Client: Which surface does this minibinder cover on its target, a DUF120 domain-containing protein from Vibrio?

Target: MEISGTVSSRTNGRRGAIDAPSESQILELNPSRKSKILSCTNWVEVAEGTLNLKVLERDFEQLTAPMAIFIEKGIDVVYPTGWSHIPKMREEYWYFKATLNNEAVLVRRAKIPHSKSLIEVFAENKLRDKLVLKDNDLILLTF

Starting binder: GLRELFEKAKNSSDWQYRSRQLQYGLLEVAMEKAKSMDPKNAEKLKSVLAEQFIVIYKIFAAEKSQLPGLFEELKKLFDEFLKIV

The predicted pose of the binder on its target:
């Protein structure tokens, strides 16, 4: 299975998460996620930040739970101070093995997304630097 | 706006996705509007938002046959939310 996407510099899920931590900060605060990624991939390290890709909704929908190598349940969205008593928006994330220009990567989507046009890509090395990627570059993911 | 998001959630075969969009929209509006409210109205807004989130979680887990009743419950809270913001 193949999915085309374009590189996006924006993680604009519009989740209302003002001052939300970066993915690298989340990984440091959630060692279970980092540990699971490393164990599933045999990577030495997880690159700081994710590569965001804009995709077609029909392609996003091809990423189904049975294809996932790892499912992360019960992840609470971080709210700003003063909102911690609101019931957490619990997220479930699905992770998929893929190849991007011969680089082994993990693709993440939410089970119940707020957007079906964005996916996030984890890698051992920062893909933008290693592959000299720019916003709007076309890329191909192979699953 | 919020009314459009509500109607899309109520009327969509992909009600989980559209209800998630509504959920994020409600939170975003609540956080923005609370900046200019007195503390009592801000706490009332947060309380109504919390009740809406509880119903939305029931909608995420619902069978299609349960949706009309759940969206009726949500509509009452949604209308109350709109009176505050």
């Amino acid at each position: 299975m193949e999915i085309s996407g374009t590189v996006s510099s924006r993680t604009n899920g519009r989740r209302g998460a003002i001052d939300a931590p970066s993915e690298s900060q989340i990984l440091e605060l959630n060692p279970s996620r980092k540990s699971k990624i490393l164990s599933c991939t045999n990577w030495v390290e997880v690159a700081e930040g994710t590569l965001n890709l804009k995709v077609l909704e029909r392609d996003f929908e091809q990423l189904t739970a049975p294809m996932a190598i790892f499912i992360e349940k019960g992840i609470d969205v971080v709210y700003p101070t003063g909102w911690s008593h609101i019931p957490k928006m619990r997220e479930e994330y699905w992770y998929f093995k893929a190849t991007l220009n011969n680089e082994a990567v993990l693709v993440r989507r939410a089970k119940i997304p707020h957007s079906k046009s964005l996916i996030e890509v984890f890698a051992e090395n920062k893909l933008r630097d290693k592959l000299v990627l720019k916003d709007n570059d076309l890329i191909l993911l192979t699953f | 706006g919020l009314r459009e998001l509500f109607e899309k959630a109520k009327n969509s075969s992909d009600w989980q996705y559209r209800s998630r969009q509504l959920q994020y929209g409600l939170l975003e509006v609540a956080m923005e509007k609370a900046k200019s409210m007195d503390p009592k109205n801000a706490e009332k807004l947060k309380s109504v938002l919390a009740e809406q989130f509880i119903v939305i979680y029931k909608i995420f887990a619902a069978e299609k046959s349960q949706l009309p009743g759940l969206f009726e419950e949500l509509k009452k809270l949604f209308d109350e939310f709109l009176k505050i913001v």

Consultant: Mostly loops. The binder's helices 2 and 3 lie across the target's stretch from Tyr79 to Met89. Helix 2 also reaches the loop from Ile112 to Lys116, the loop around Arg14, and Glu91 on a strand. All structures and effects on binding here are computed, not measured, and may be mistaken.

Client: What do M31L and E73K do?

Consultant: They are predicted to be harmless, with no real gain, so the start remains the parent, the best design so far. On helix 2, Leu31 keeps methionine's packing against the target's Pro80 and Trp83 and adds Ile18, one nonpolar side chain standing in for another. Position 73, on helix 4, has no steady target contact with either charge.

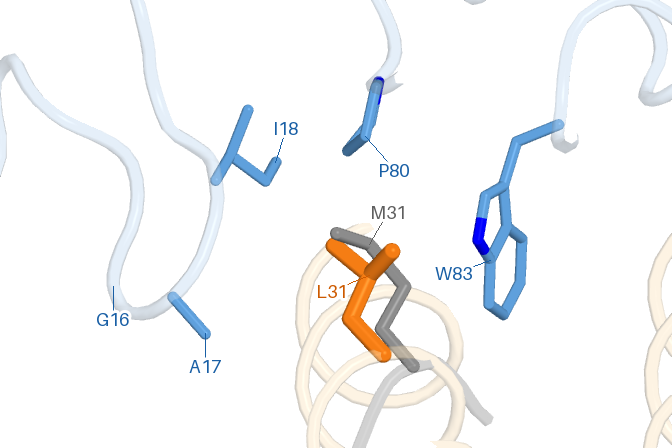
M31L near the target's Ile18, Pro80 and Trp83, with the old side chain gray, the new one orange and target residues blue. Each close-up shows one of several predicted models, with close polar atoms joined by dashes; some don't hold up in repeat predictions, and the text doesn't count them.

Client: And Y17R with Y57D?

Consultant: This step is predicted to be harmful. On helix 2, Tyr17 lies along the target's Pro113 to Lys116; arginine covers less and brings its positive charge close to Lys116. On helix 3, Tyr57 packs against the target's Lys88 and Met89 and hydrogen-bonds to the backbone there, while aspartate makes no lasting contact. Either could be responsible.

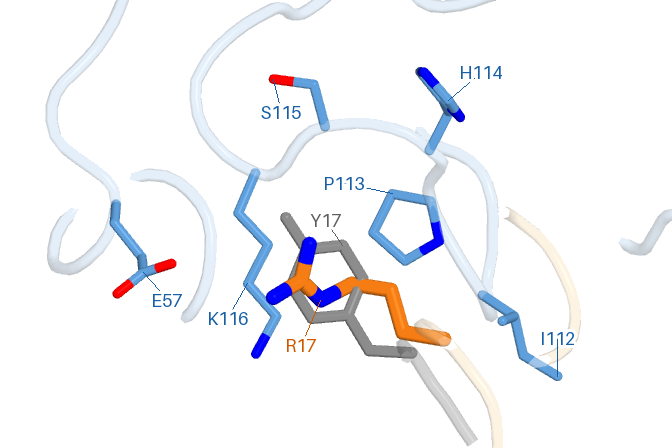
Y17R beside the target's Pro113, His114, Ser115 and Lys116.

Client: How about L27F and K46I?

Consultant: The pair is predicted to be helpful and becomes the parent. On helix 2, Leu27 touches only the target's Tyr79, whereas the broader phenylalanine also reaches Trp83 and Met89. On helix 3, Ile46 gives up lysine's hydrogen bond to the target's Gly82 backbone and packs against Trp83 and Ile86 instead of Trp83 and His85. Added nonpolar contact may explain the gain, but neither mutation can claim it alone.

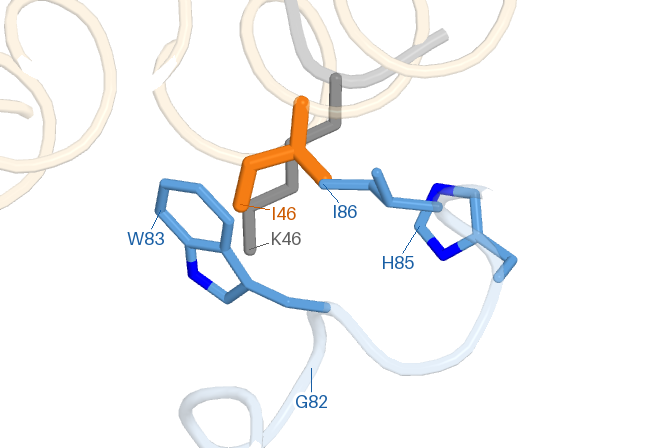
K46I among the target's Gly82, Trp83, His85 and Ile86.

Client: What does Y57L do?

Consultant: On its own, it is predicted to be harmful. In this parent, Tyr57 rests against the target's Pro87 and Lys88 and hydrogen-bonds to the Lys88 backbone. Leucine only grazes Pro87. Being shorter and lacking a hydroxyl, it probably cannot replace either tyrosine's reach or its polar bond.

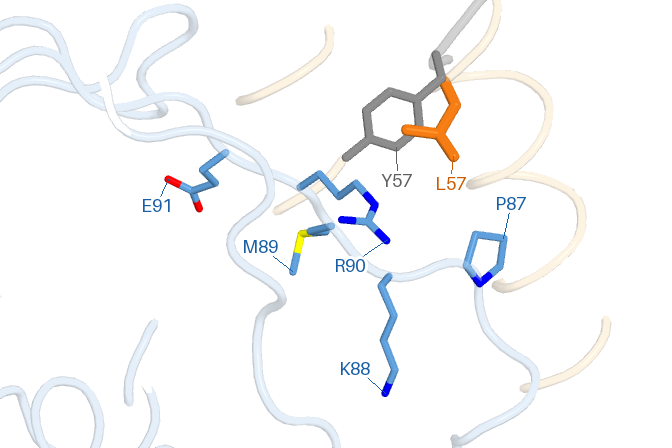
Y57L facing the target's Pro87, Lys88 and Met89.

Client: Suppose we make Y17V and Q21E.

Consultant: That is predicted to be very harmful. In the parent, Tyr17 covers the target's Pro113 to Lys116, and Gln21, a turn along helix 2, leans on His114. The variant cannot be placed reliably, so its contacts are unknown. Valine may be too small for that loop, though the new charge could also matter.

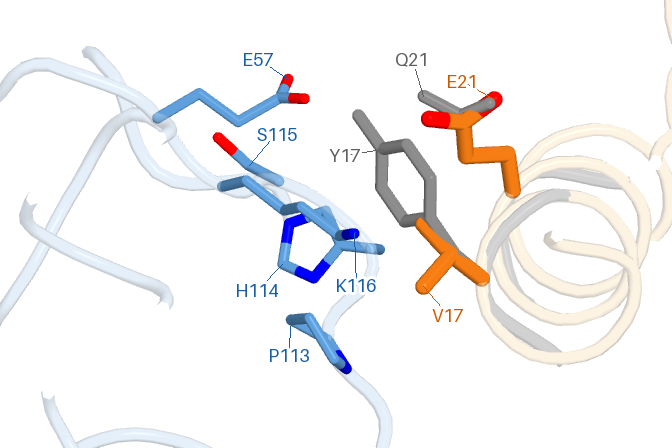
Y17V and Q21E overlaid on the parent's pose, by the target's Pro113 to Lys116.

Client: What about Q16M with I46E?

Consultant: The prediction is again very harmful. Met16, on helix 2, touches the target's Ile112 just as glutamine does. Glu46 loses isoleucine's packing with the target's Trp83 and Ile86 and meets only His85. A carboxylate plausibly suits that nonpolar patch poorly, but methionine may share the blame.

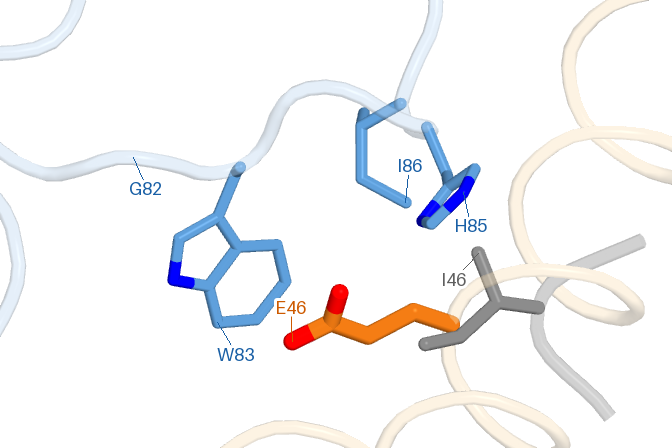
I46E near the target's Trp83, His85 and Ile86.

Client: And Q16I with F27H?

Consultant: Together they are predicted to be severely harmful, leaving no trustworthy pose. The parent's Gln16 sits against the target's Ile112, and its Phe27 against Tyr79, Trp83 and Met89. Histidine puts a more polar ring on that oily surface, and isoleucine branches close to the helix backbone; either might be the trouble.

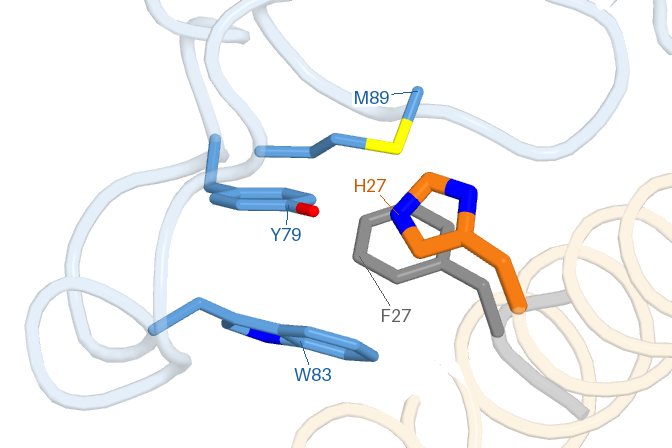
F27H with the target's Tyr79, Trp83 and Met89.

Client: How do Q23R and F27L fare?

Consultant: They are predicted to be strongly harmful. Arg23, on helix 2, keeps glutamine's contact with the target's Met89, while Leu27 holds Tyr79 and Trp83 but loses Met89. The binder shifts, and its Asp14, in a loop, loses a salt bridge to the target's Lys116. Since the start also has Leu27, I suspect arginine contributes, but it isn't isolated.

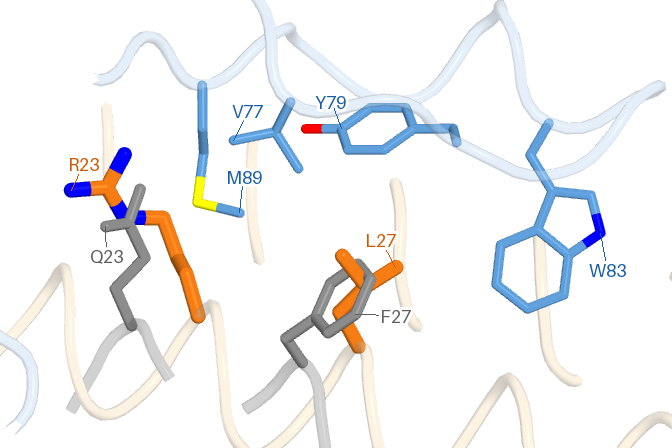
F27L and Q23R near the target's Tyr79, Trp83 and Met89.

Client: What if both Q21N and Q23N go in?

Consultant: A very harmful effect is predicted. The parent's Gln21 and Gln23 touch the target's His114 and Met89, respectively, and the variant has no dependable placement. Asparagine keeps the amide but is one carbon shorter and less comfortable in a helix, so lost reach or a less stable helix 2 could explain it.

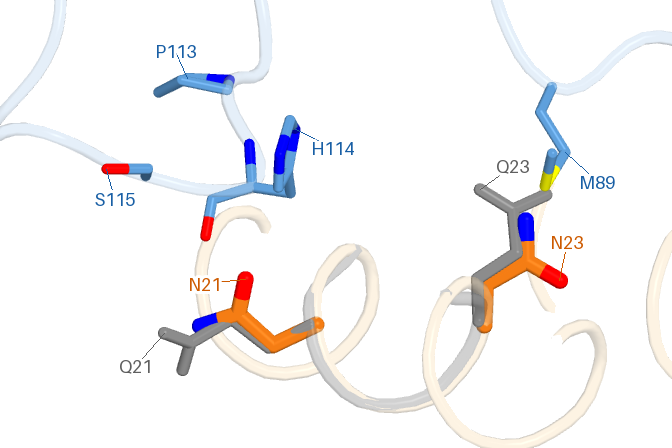
Q21N and Q23N overlaid on the parent's pose, near the target's Met89 and His114.

Client: Take Y24D with F27V.

Consultant: This combination is predicted to be helpful, and it is carried forward. On helix 2, Tyr24 packs against the target's Met89 and His114; aspartate lets go of Met89 but adds a hydrogen bond to His114. Val27 retains only Trp83 of phenylalanine's three partners. Meanwhile the binder's Phe53 gains the target's Tyr79, and its Ile54 gains Pro87. Smaller side chains may let helix 3 settle more closely, though the two mutations' shares are unknown.

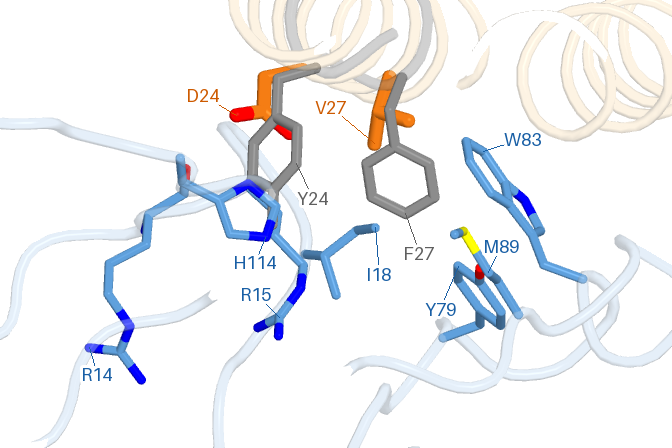
Y24D and F27V with the target's Arg14, Tyr79, Trp83, Met89 and His114.

Client: What happens with R20K and L49E?

Consultant: They are predicted to be very harmful, and no reliable pose emerges. The parent's Arg20, on helix 2, forms a salt bridge with the target's Glu91, hydrogen-bonds to the Ile112 backbone and lies against His114. Lysine keeps the charge but lacks arginine's forked head. Glutamate replaces Leu49, on helix 3, where it covers the target's nonpolar Trp83 and Ile86. Both changes could be costly.

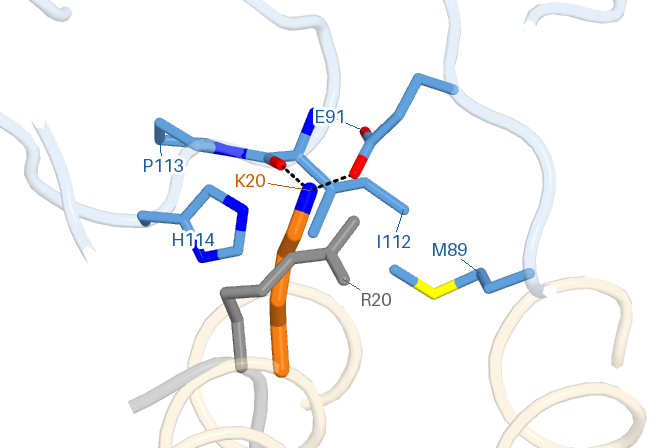
R20K near the target's Glu91, Ile112 and His114.

Client: And R20Y alone?

Consultant: That single mutation is predicted to be severely harmful, again without a credible pose. Tyrosine offers bulk and a hydroxyl, but no positive charge for the target's Glu91. I infer that arginine's ability to engage both Glu91 and the Ile112 backbone helps anchor helix 2.

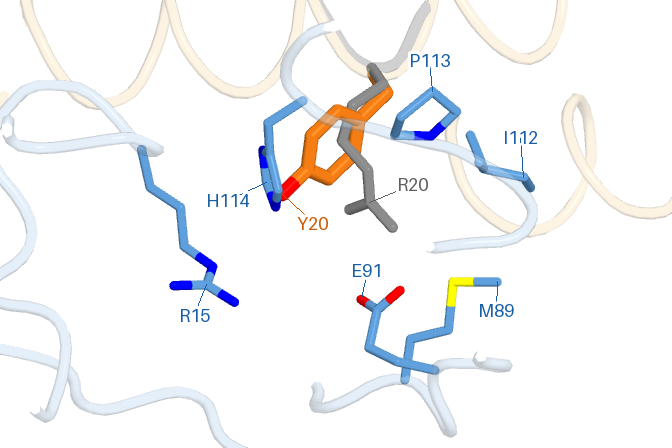
R20Y overlaid on the parent's pose, by the target's Glu91, Ile112 and His114.

Client: What about I46K, which restores the starting residue?

Consultant: It is predicted to be helpful, giving a new parent. Lysine trades isoleucine's contact with the target's Ile86 for His85, keeps Trp83 and regains the hydrogen bond to the Gly82 backbone. Its long stem can lie on the ring while its amine reaches a carbonyl, which may explain the advantage. The binder's Val27 also picks up the target's Ala17. So the earlier gain may have come from L27F, although the background differs.

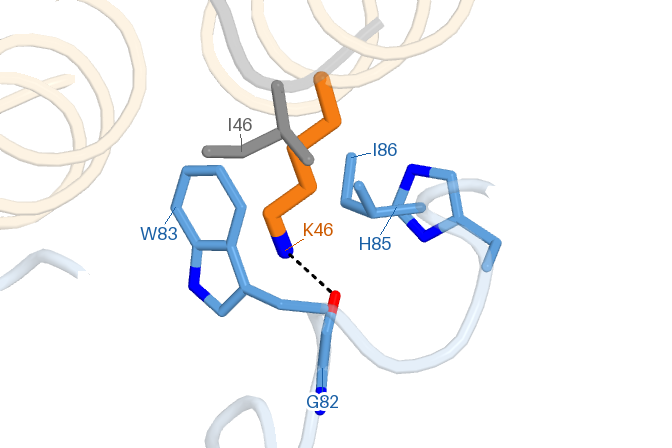
I46K beside the target's Gly82, Trp83 and His85.

Client: How do V27L and F60M compare?

Consultant: This step is predicted to be harmful. Leu27 touches the target's Tyr79 in place of Ala17, and the binder's Met31 loses Ala17 too. On helix 3, Met60 keeps phenylalanine's contact with the target's Ile112 and adds Met89. Losing Ala17 or the aromatic ring might matter, but the contacts give no clear explanation.

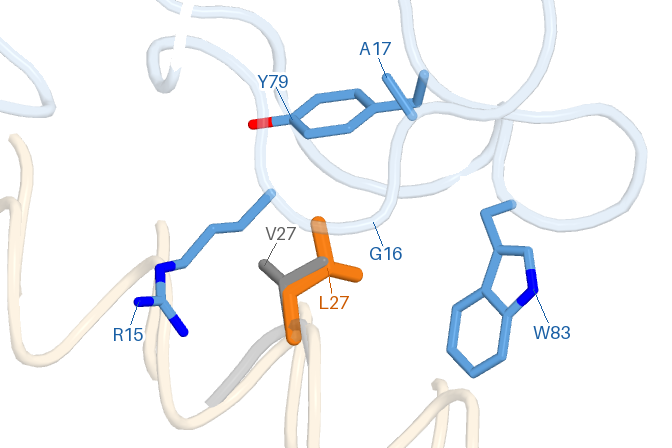
V27L near the target's Ala17, Tyr79 and Trp83.

Client: And V27L paired with A50K?

Consultant: Here the predicted effect is strongly harmful. The binder moves, and Leu27 merely brushes the target's Arg14 and Arg15. On helix 3, Ala50 sits against the target's Pro87; lysine finds no steady partner, and the binder's Phe53 loses Pro87 as well. A long, charged side chain may not fit where a methyl group does.

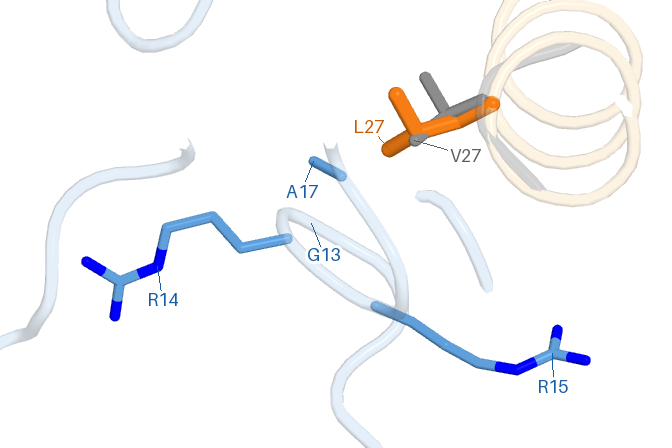
V27L with the old binder overlaid on the new pose, near the target's Arg14, Arg15 and Ala17.

Client: What do E28D and A50E give?

Consultant: They too are predicted to be very harmful. On helix 2, Glu28 only skims the target's Arg15 to Ala17, while Asp28 forms a salt bridge with Arg14. Glu50 extends alanine's Pro87 contact to the target's His85 and Ile86, and the binder's Val27 loses Ala17. The added contacts don't explain the setback; burying a charge at position 50 is one possibility.

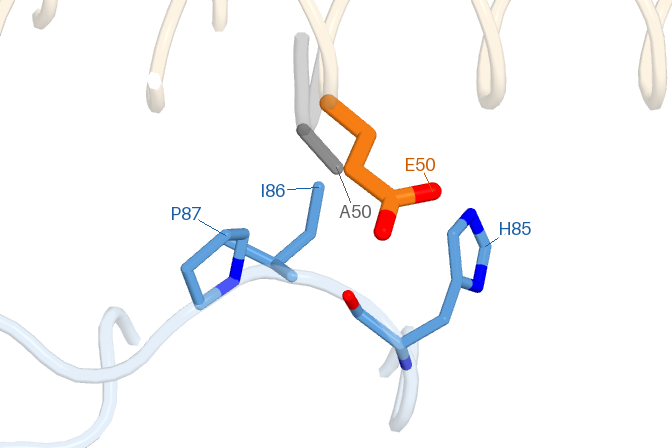
A50E against the target's His85, Ile86 and Pro87.

Client: How about Q16N with A30I?

Consultant: That pairing is predicted to be severely harmful, with no convincing placement. On the parent's helix 2, Gln16 meets the target's Ile112 and Ala30 meets Trp83. Asparagine might fall short, or isoleucine might crowd the tryptophan; this step cannot separate them.

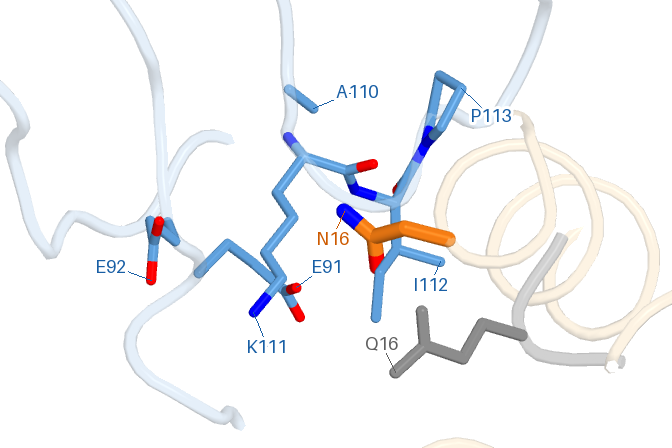
Q16N overlaid on the parent's pose, near the target's Lys111, Ile112 and Pro113.

Client: And E28Y?

Consultant: It is predicted to be harmless but no improvement, so the parent stays. Tyrosine turns glutamate's glancing contact into packing against the target's Ala17, while the binder's Val27 loses that same partner. The two effects may cancel.

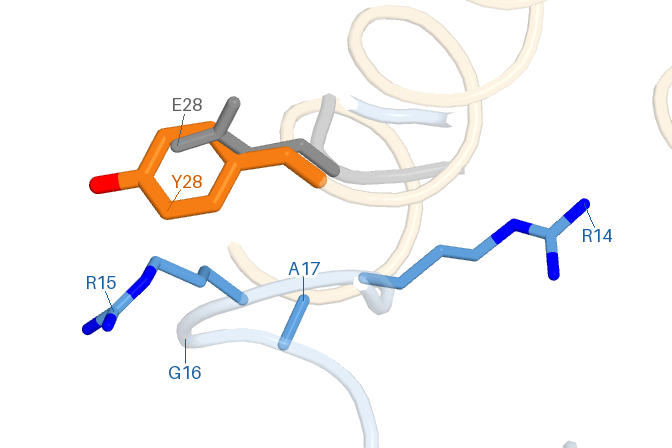
E28Y beside the target's Arg14 to Ala17.

Client: Which design comes out best?

Consultant: The parent formed by I46K, with this sequence: GLRELFEKAKNSSDWQYRSRQLQDGLVEVAMEKAKSMDPKNAEKLKSVLAEQFIVIYKIFAAEKSQLPGLFEELKKLFDEFLKIV

It differs from the start only by Y24D and L27V, yet is predicted to bind far better, with a confidently modelled interface. Its Asp24 both hydrogen-bonds to the target's His114 and forms a salt bridge with Arg14.

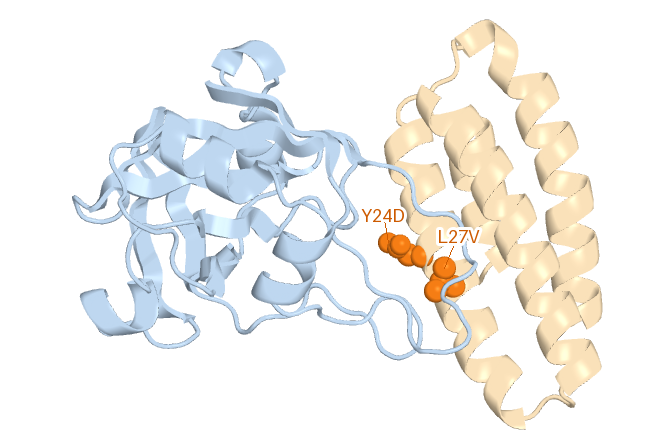
The whole final complex, with the target pale blue, the binder pale orange and side chains that differ from the start as orange spheres.

Client: So what does this target want from a binder?

Consultant: The predictions favor polar anchors around a closely fitting nonpolar patch. Single mutations support three binder residues: Arg20 for the target's Glu91 and Ile112 backbone, Lys46 for its Gly82 backbone and Trp83, and Tyr57 for packing and hydrogen bonding around its Pro87 and Lys88.

With less certainty, since they come from paired mutations, they favor a short acidic residue at binder position 24 together with valine at 27, tyrosine at 17, and glutamines at 16, 21 and 23. Over the target's Trp83, Ile86 and Pro87, the best model uses small Ala30 and Ala50 alongside the larger, nonpolar Met31, Leu49, Phe53 and Ile54. Binder positions 28, 31 and 73 tolerate some change.

The predictions argue against replacing Arg20 or shortening Tyr57 and, more tentatively, against glutamate at 46 or 49, bulk at 30, and charge at 50. Extra contacts alone are no promise of better predicted binding.